# Binding a helical surface on a Nocardia protein

The binder covers a largely nonpolar surface, formed by helices and a loop and bordered by charged side chains, on a nuclear transport factor 2 family protein from Nocardia.

Target sequence: MTDRPATTDATTTPAPGTATEFVGRFEAFWASPDPTALSGLLHPDAHLKQPLRPDMYSAAAYAEELGRLLRLCPDLAGHLLWWAEVHDGVVIEHTLSGTLAGKRFDLQVLDRITLRDGKVVERIAYFDPSPLVLTIATRPTVWLTYLRMKLGSRNSGHART

Starting 65-residue minibinder: SLKFTASEFAELRKAVIAFLDFVLSDDDDDGDGGGEEARRKEEEFLAAPPTAMRVIARAKERQRQ

Structure prediction before any mutation:
């Protein structure tokens, strides 16, 4: 039985269109998230499901929300733990970590990803939201900082009309 | 560490969802009737901190030494 490495060899690039090649791009993306790079991972009409947030139905919508999330949590980053190829895609477990309201968090996230032509058509994220809910909920006095960030963004949106 | 009942946690989760919906939602998609929808989201957000504080206070009183 031949083991398949969970990481990409730096001297050998996996073949395009394989699960291994996709997981390498996924890992690189989450190590330093950049919403402008999402078009390389997501099909334009990808369906994204996750706890605490409504479903998103396009790569563009997800990119905009990730951009807003990175303003709240600039140190957000992921660390790949393991993955497996499954029917029509991959399952990836990774940690997502960062700082919200002055407190560190670490989430263990399982992503069930359906791929078409090497890009995501559906991603369902599974994680226990309880630690994140408590981190945010027990610091309501700092919510004003995030309110100011939101109102600044809303004014820019209204000015475009 | 502070413990919450299932009902209390559901209230905290609802408050956090309202908070996240307000701060993370797209600002420029609500033109039609948008004043009412934006105002409703803002009202739900503004209600979230008092709700969270009340739930926390209830749990602290229950677990006071």

All structures and binding effects here are computed predictions, not measurements. Mutated residues always belong to the binder, and the partners they touch to the target. Each variant is built on the baseline, the best design so far, and its mutations carry forward only where stated.

## The first helix and its neighbors

The opening variant has asparagine in place of Leu12, isoleucine in place of Leu20, arginine in place of Leu24 and glutamate in place of Asp26. Leu12 touches target Ala137, Leu20 touches Leu52, and Asp26 touches Arg68; Leu24 nestles among Arg53, Glu65, Arg68, Leu69 and Leu72. Following these mutations, the target is predicted to be bound far worse. No reliable pose emerges, perhaps because polar groups replace two packed leucines.

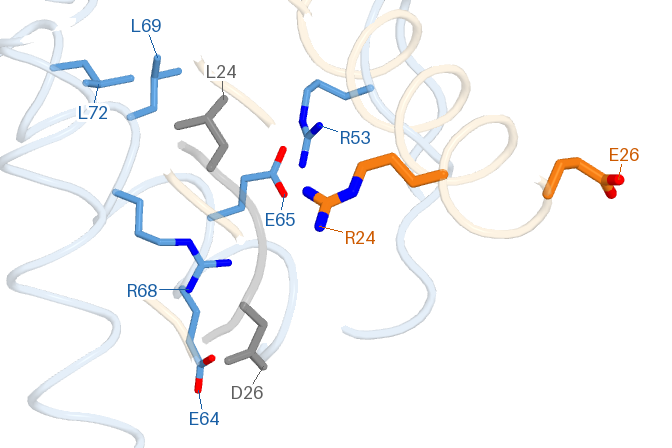
Arginine in place of Leu24 and glutamate in place of Asp26 are laid onto the baseline pose near target Arg53 and Arg68, with old side chains gray, new ones orange and target residues blue. These views use one predicted model apiece and draw its polar contacts as dashes; the text counts only contacts that most of the models share.

Here isoleucine in place of Arg13, serine in place of Val16, glutamine in place of Leu20 and leucine in place of Ala48 are examined. The first three originals cover target Leu52, Val133, Ile136 and Ala137, while Ala48, on the second helix, meets Trp143. Predicted binding is greatly diminished. Placement becomes uncertain; serine and glutamine probably suit this greasy patch poorly.

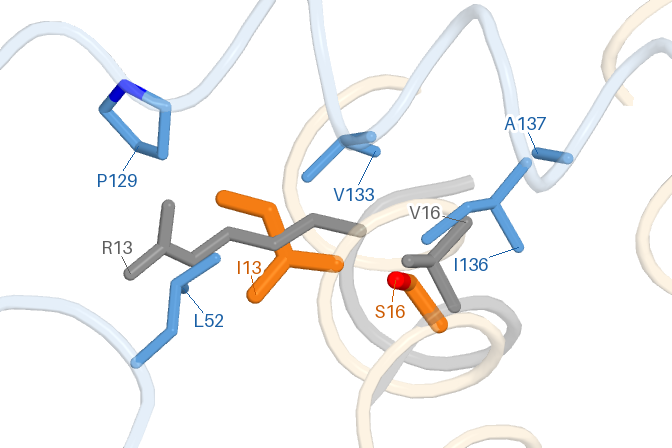
Serine in place of Val16 and isoleucine in place of Arg13, with target Leu52 and Val133.

Binder Leu12, Val23 and Met53 touch target Ala137, Tyr146 and Pro140 respectively, and Asp27 pairs with Lys150. Introduced together, phenylalanine in place of Leu12, aspartate in place of Val23, leucine in place of Asp27 and tryptophan in place of Met53 give a severely compromised predicted affinity. Without a dependable structure, crowding and charge burial remain guesses.

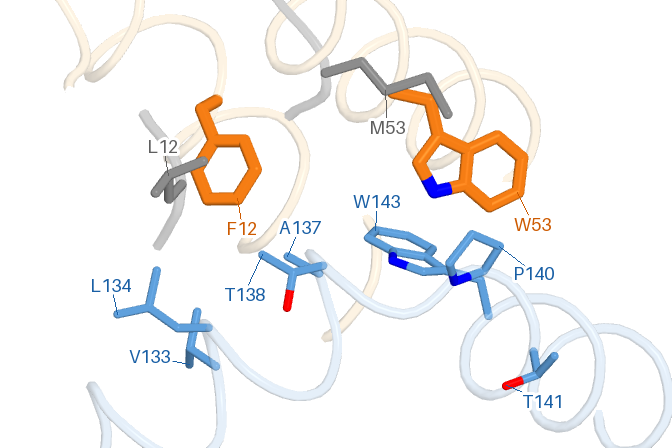
Phenylalanine in place of Leu12 and tryptophan in place of Met53, with target Ala137 and Pro140.

Binder Phe9 covers target Ser130, Val133 and Leu134, while Phe22 lies against Leu147 and Asp27's partner, Lys150. Judged against the baseline, isoleucine in place of Phe9, glutamate in place of Phe22 and glutamine in place of Asp27 confer diminished predicted binding. Ile9 and Glu22 only graze the target, and Lys150 loses its salt bridge and its hydrogen bond with binder Ser25. Lost aromatic packing plausibly contributes.

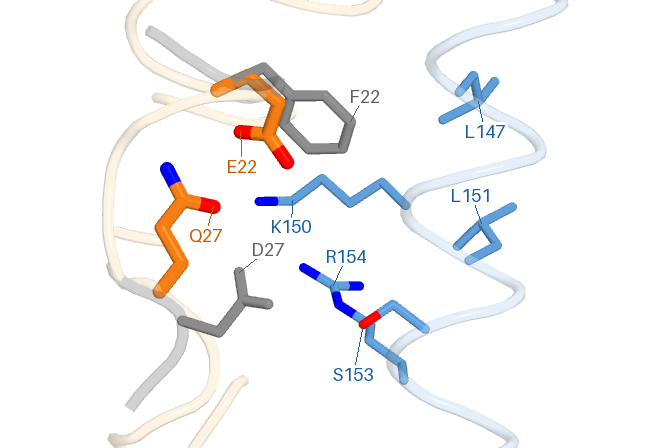
Glutamate in place of Phe22 and glutamine in place of Asp27, with target Leu147 and Lys150.

Binder Val16 sits among target Val133, Ile136 and Ala137, Ala48 meets Trp143, and Ala38 has no lasting partner. If the binder takes on isoleucine in place of Val16, methionine in place of Ala38 and tyrosine in place of Ala48, its modelled engagement is badly impaired. No convincing pose results; the larger side chains may not fit.

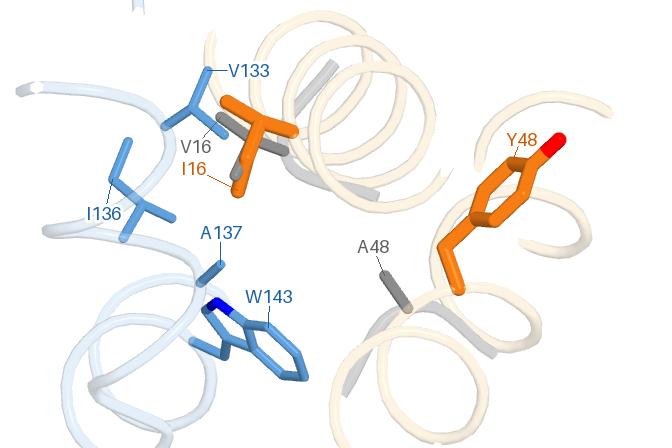
Isoleucine in place of Val16 and tyrosine in place of Ala48, with target Ile136 and Trp143.

Next come phenylalanine in place of Leu12, valine in place of Arg13, isoleucine in place of Phe22 and threonine in place of Val23. The originals span target Leu52, Val133, Ala137, Tyr146, Leu147 and Lys150. We'd expect binding to be much weaker than the baseline's. The pose is unresolved, but the new beta-branched residues, which are poor helix formers, could destabilize the first helix.

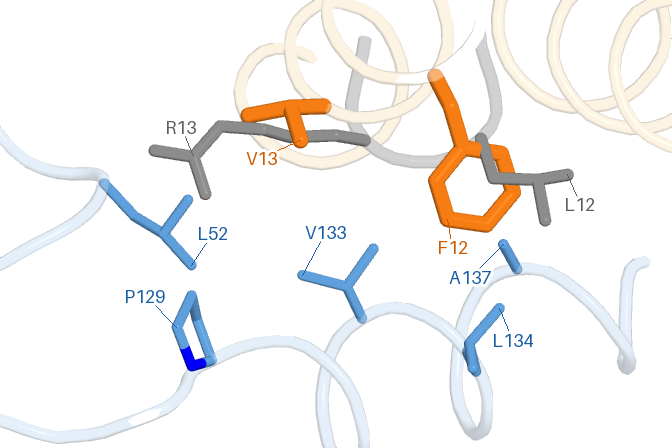
Phenylalanine in place of Leu12 and valine in place of Arg13, with target Val133 and Ala137.

## Around target Tyr146 and Ser130

Consider lysine in place of Arg13, tyrosine in place of Phe19, isoleucine in place of Val23 and leucine in place of Asp27. Phe19 rests on target Ile136, Trp143 and Tyr146; the others touch Leu52, Val133, Tyr146 and Lys150. Following these mutations, the target is predicted to be bound about as well as before. Lys13 and Tyr19 keep the old contacts, and Ile23 adds Leu72 and Lys150, possibly offsetting the lost salt bridge.

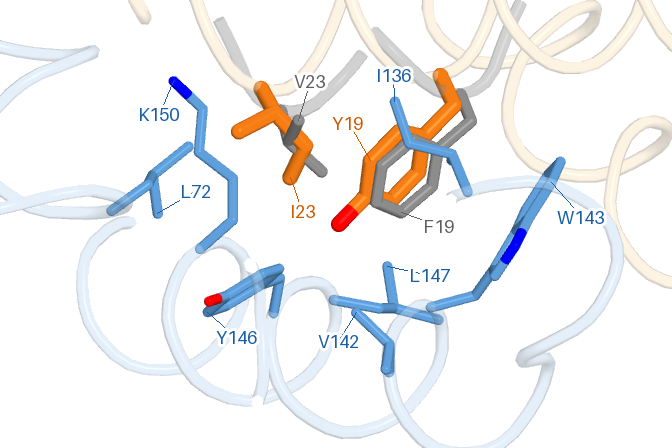
Tyrosine in place of Phe19 and isoleucine in place of Val23, with target Trp143 and Tyr146.

Here tyrosine in place of Phe9, methionine in place of Phe19, alanine in place of Val23 and leucine in place of Pro49 are examined. Phe9 adjoins target Ser130, Phe19 and Val23 share Tyr146, and Pro49 meets Trp143. Predicted binding is enhanced, and all four enter the baseline. Tyr9 hydrogen-bonds to Ser130, although packing on Tyr146 and Trp143 thins. The new bond may help, as may removing proline from a helix, but neither is tested alone.

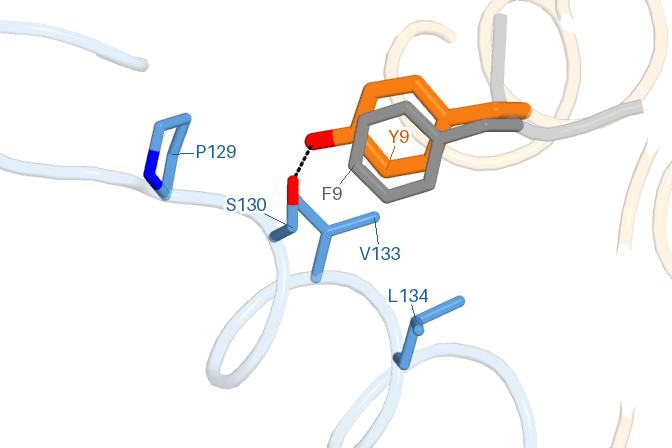
Tyrosine in place of Phe9, with target Ser130 and Val133.

Binder Arg13 touches target Leu52 and Val133, Ala23 brushes Leu72 and Lys150, and Val55 lacks a regular partner. Introduced together, lysine in place of Arg13, valine in place of Ala23 and isoleucine in place of Val55 give a roughly conserved predicted affinity. Lys13 keeps both contacts and Val23 reaches Leu72 and Tyr146, while binder Leu24 loses Glu65. These conservative exchanges appear tolerated.

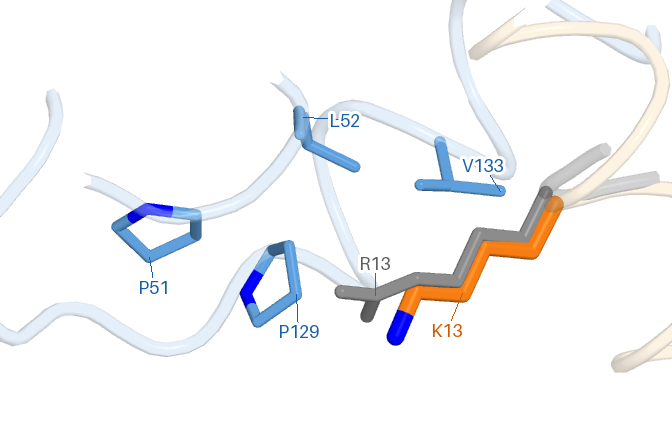
Lysine in place of Arg13, with target Leu52 and Val133.

## Around target Arg53 and Arg68

Binder Phe22 and Phe45 share target Leu147, and Leu24 makes a backbone hydrogen bond with Arg68. Judged against the baseline, glutamate in place of Phe22, phenylalanine in place of Leu24 and leucine in place of Phe45 confer sharply diminished predicted binding. Glu22 and Leu45 shift toward Tyr146, and Phe24 packs without the hydrogen bond. Uncovering nonpolar Leu147 is a plausible cost.

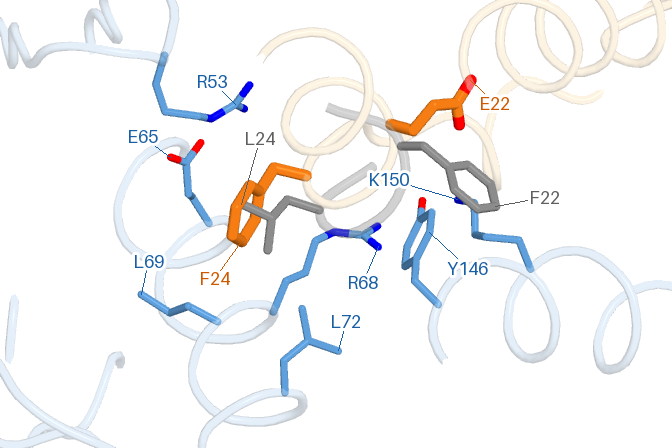
Phenylalanine in place of Leu24 and glutamate in place of Phe22, with target Arg68 and Tyr146.

Binder Phe4 touches target Leu134, Tyr9 bonds to Ser130, Leu20 meets Leu52, and Asp21 pairs with Arg53. If the binder takes on tryptophan in place of both Phe4 and Tyr9, valine in place of Leu20 and glycine in place of Asp21, engagement is expected to be impaired. Both tryptophans still pack and Val20 moves to Arg53, but the hydrogen bond and salt bridge vanish, which may explain the decline.

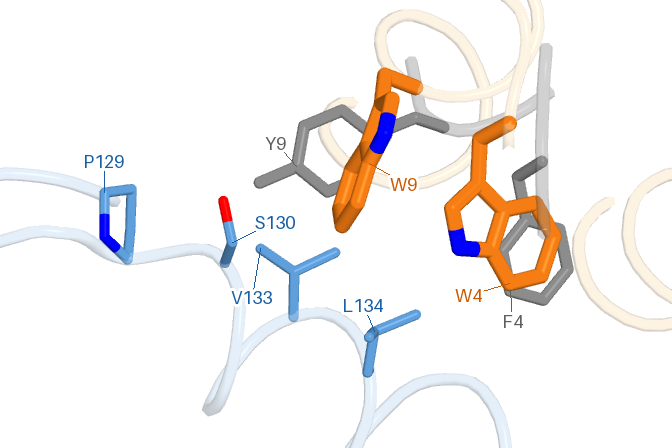
Tryptophan in place of Tyr9 and Phe4, with target Ser130 and Leu134.

Another variant has isoleucine in place of Leu12, phenylalanine in place of Leu24, tyrosine in place of Phe45 and methionine in place of Leu46. The first three originals touch target Ala137, the Arg68 patch and Leu147 respectively; Leu46 has no stable contact. We'd expect binding to be weaker than the baseline's. Ile12 loosens, Tyr45 disengages and Phe24 again lacks the backbone bond, suggesting a poorer fit at several sites.

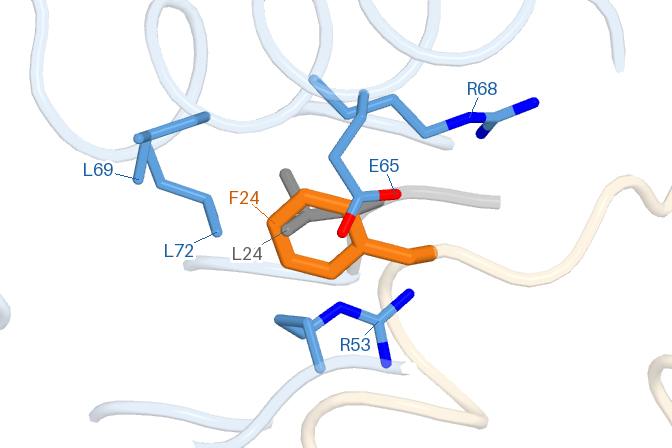
Phenylalanine in place of Leu24, with target Arg53, Arg68 and Leu69.

## From target Trp143 to Lys150

Binder Leu12 touches target Ala137, Met19 meets Ile136 and Trp143, and binder Ala52 has no consistent partner. With methionine in place of Leu12, phenylalanine in place of Met19 and valine in place of Ala52, the target is predicted to be bound better, and this variant becomes the baseline. Met12 adds Leu134, Phe19 regains Tyr146, and Val52 and binder Ala48 meet Trp143. Broader nonpolar burial by both helices is the likely reason.

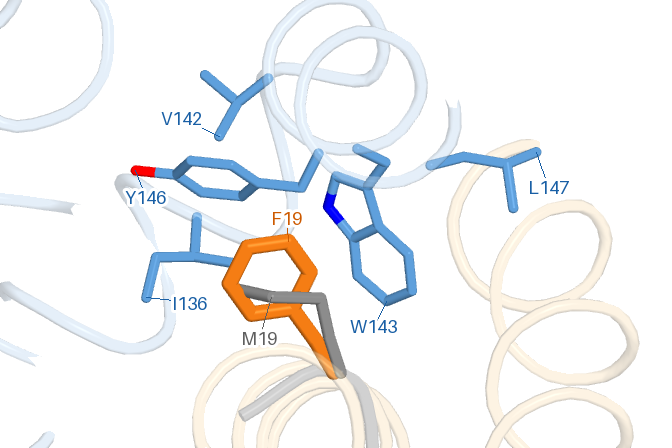
Phenylalanine in place of Met19, with target Ile136, Trp143 and Tyr146.

Here tyrosine in place of Phe19, tryptophan in place of Phe22 and glutamate in place of Asp26 are examined. The old rings line the target's Trp143–Lys150 stretch, and Asp26 now pairs with Arg68. Predicted binding is diminished. Tyr19 cedes Tyr146 to Trp22, while Glu26 loses the salt bridge and approaches Glu64, which probably repels it.

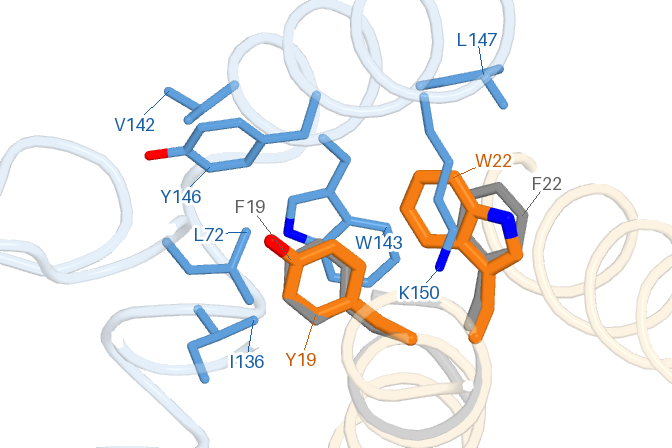
Tryptophan in place of Phe22 and tyrosine in place of Phe19, with target Tyr146 and Leu147.

Binder Phe22 holds target Leu147 and Lys150, Ala23 and Ser25 skim Lys150, and Ile56 meets Thr138. Introduced together, isoleucine in place of Phe22, glutamate in place of Ala23, glutamine in place of Ser25 and leucine in place of Ile56 give a heavily compromised predicted affinity. Ile22 loses contact and Glu23 brings charge against Leu72 and Tyr146, apparently outweighing Gln25's new backbone bond with Arg68.

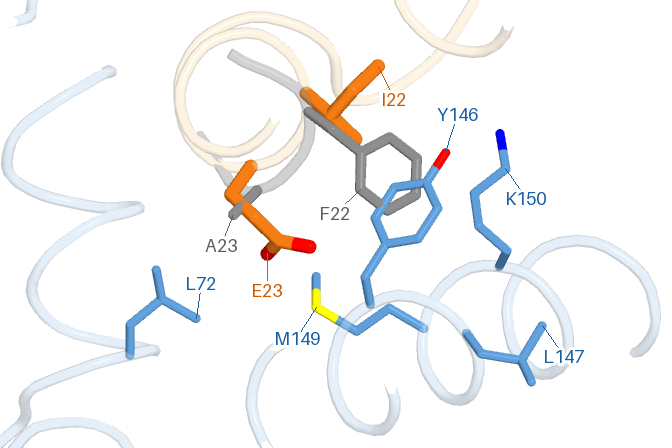
Glutamate in place of Ala23 and isoleucine in place of Phe22, with target Leu72 and Tyr146.

Binder Phe19 reaches target Tyr146, Leu20 covers Leu52 and Arg53, Ser25 skims Arg68 and Lys150, and Gly31 has no fixed partner. Judged against the baseline, tyrosine in place of Phe19, isoleucine in place of Leu20, asparagine in place of Ser25 and alanine in place of Gly31 confer diminished predicted binding. Tyr19 loses Tyr146, Ile20 trades Leu52 for Ile136, and the binder loop's salt bridges rearrange. Since tyrosine was tolerated earlier, its effect may depend on its neighbors.

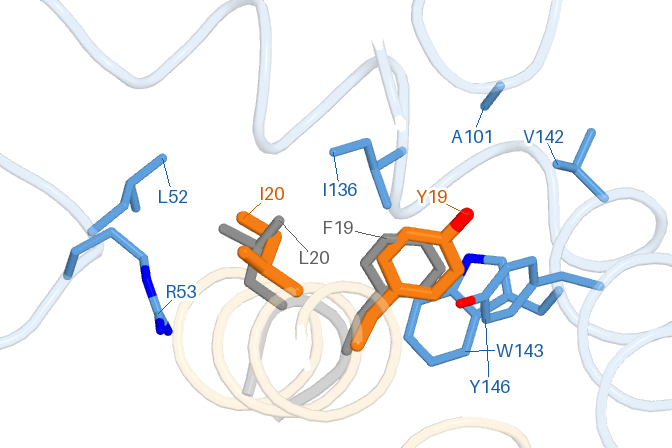
Tyrosine in place of Phe19 and isoleucine in place of Leu20, with target Leu52, Ile136 and Tyr146.

## The whole interface

The best design, predicted to bind far better than the start, differs from it by Tyr9, Met12, Ala23, Leu49 and Val52.

Final sequence: SLKFTASEYAEMRKAVIAFLDFALSDDDDDGDGGGEEARRKEEEFLAALPTVMRVIARAKERQRQ

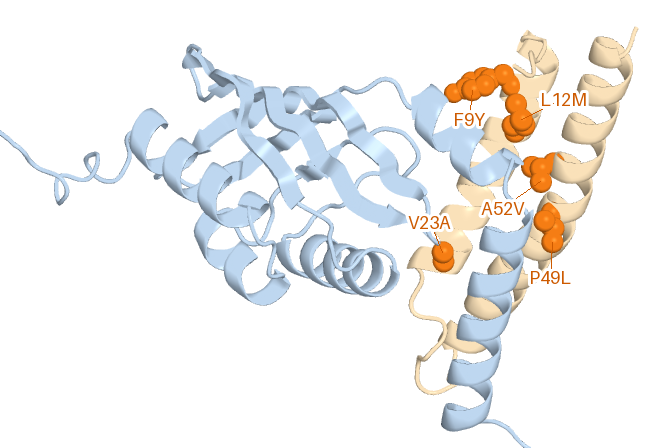
The final complex, with the target pale blue, the binder pale orange and side chains changed from the start as orange spheres.

The predictions favor a nonpolar stripe along the binder's first helix: flexible Met12, compact Val16, phenylalanines at 19 and 22, and leucines at 20 and 24. On the second helix, Phe45, Ala48, Leu49 and Val52 together cover target Trp143 and Leu147. Polar groups belong at the edges, where binder Tyr9 meets target Ser130, and Asp21, Asp26 and Asp27 pair with target Arg53, Arg68 and Lys150.

Because mutations always come in groups, the cautions are inferences. The predictions disfavor polar or charged residues within the stripe, glutamate or isoleucine at binder position 22, acids at 23, phenylalanine at 24 and bulk at 48.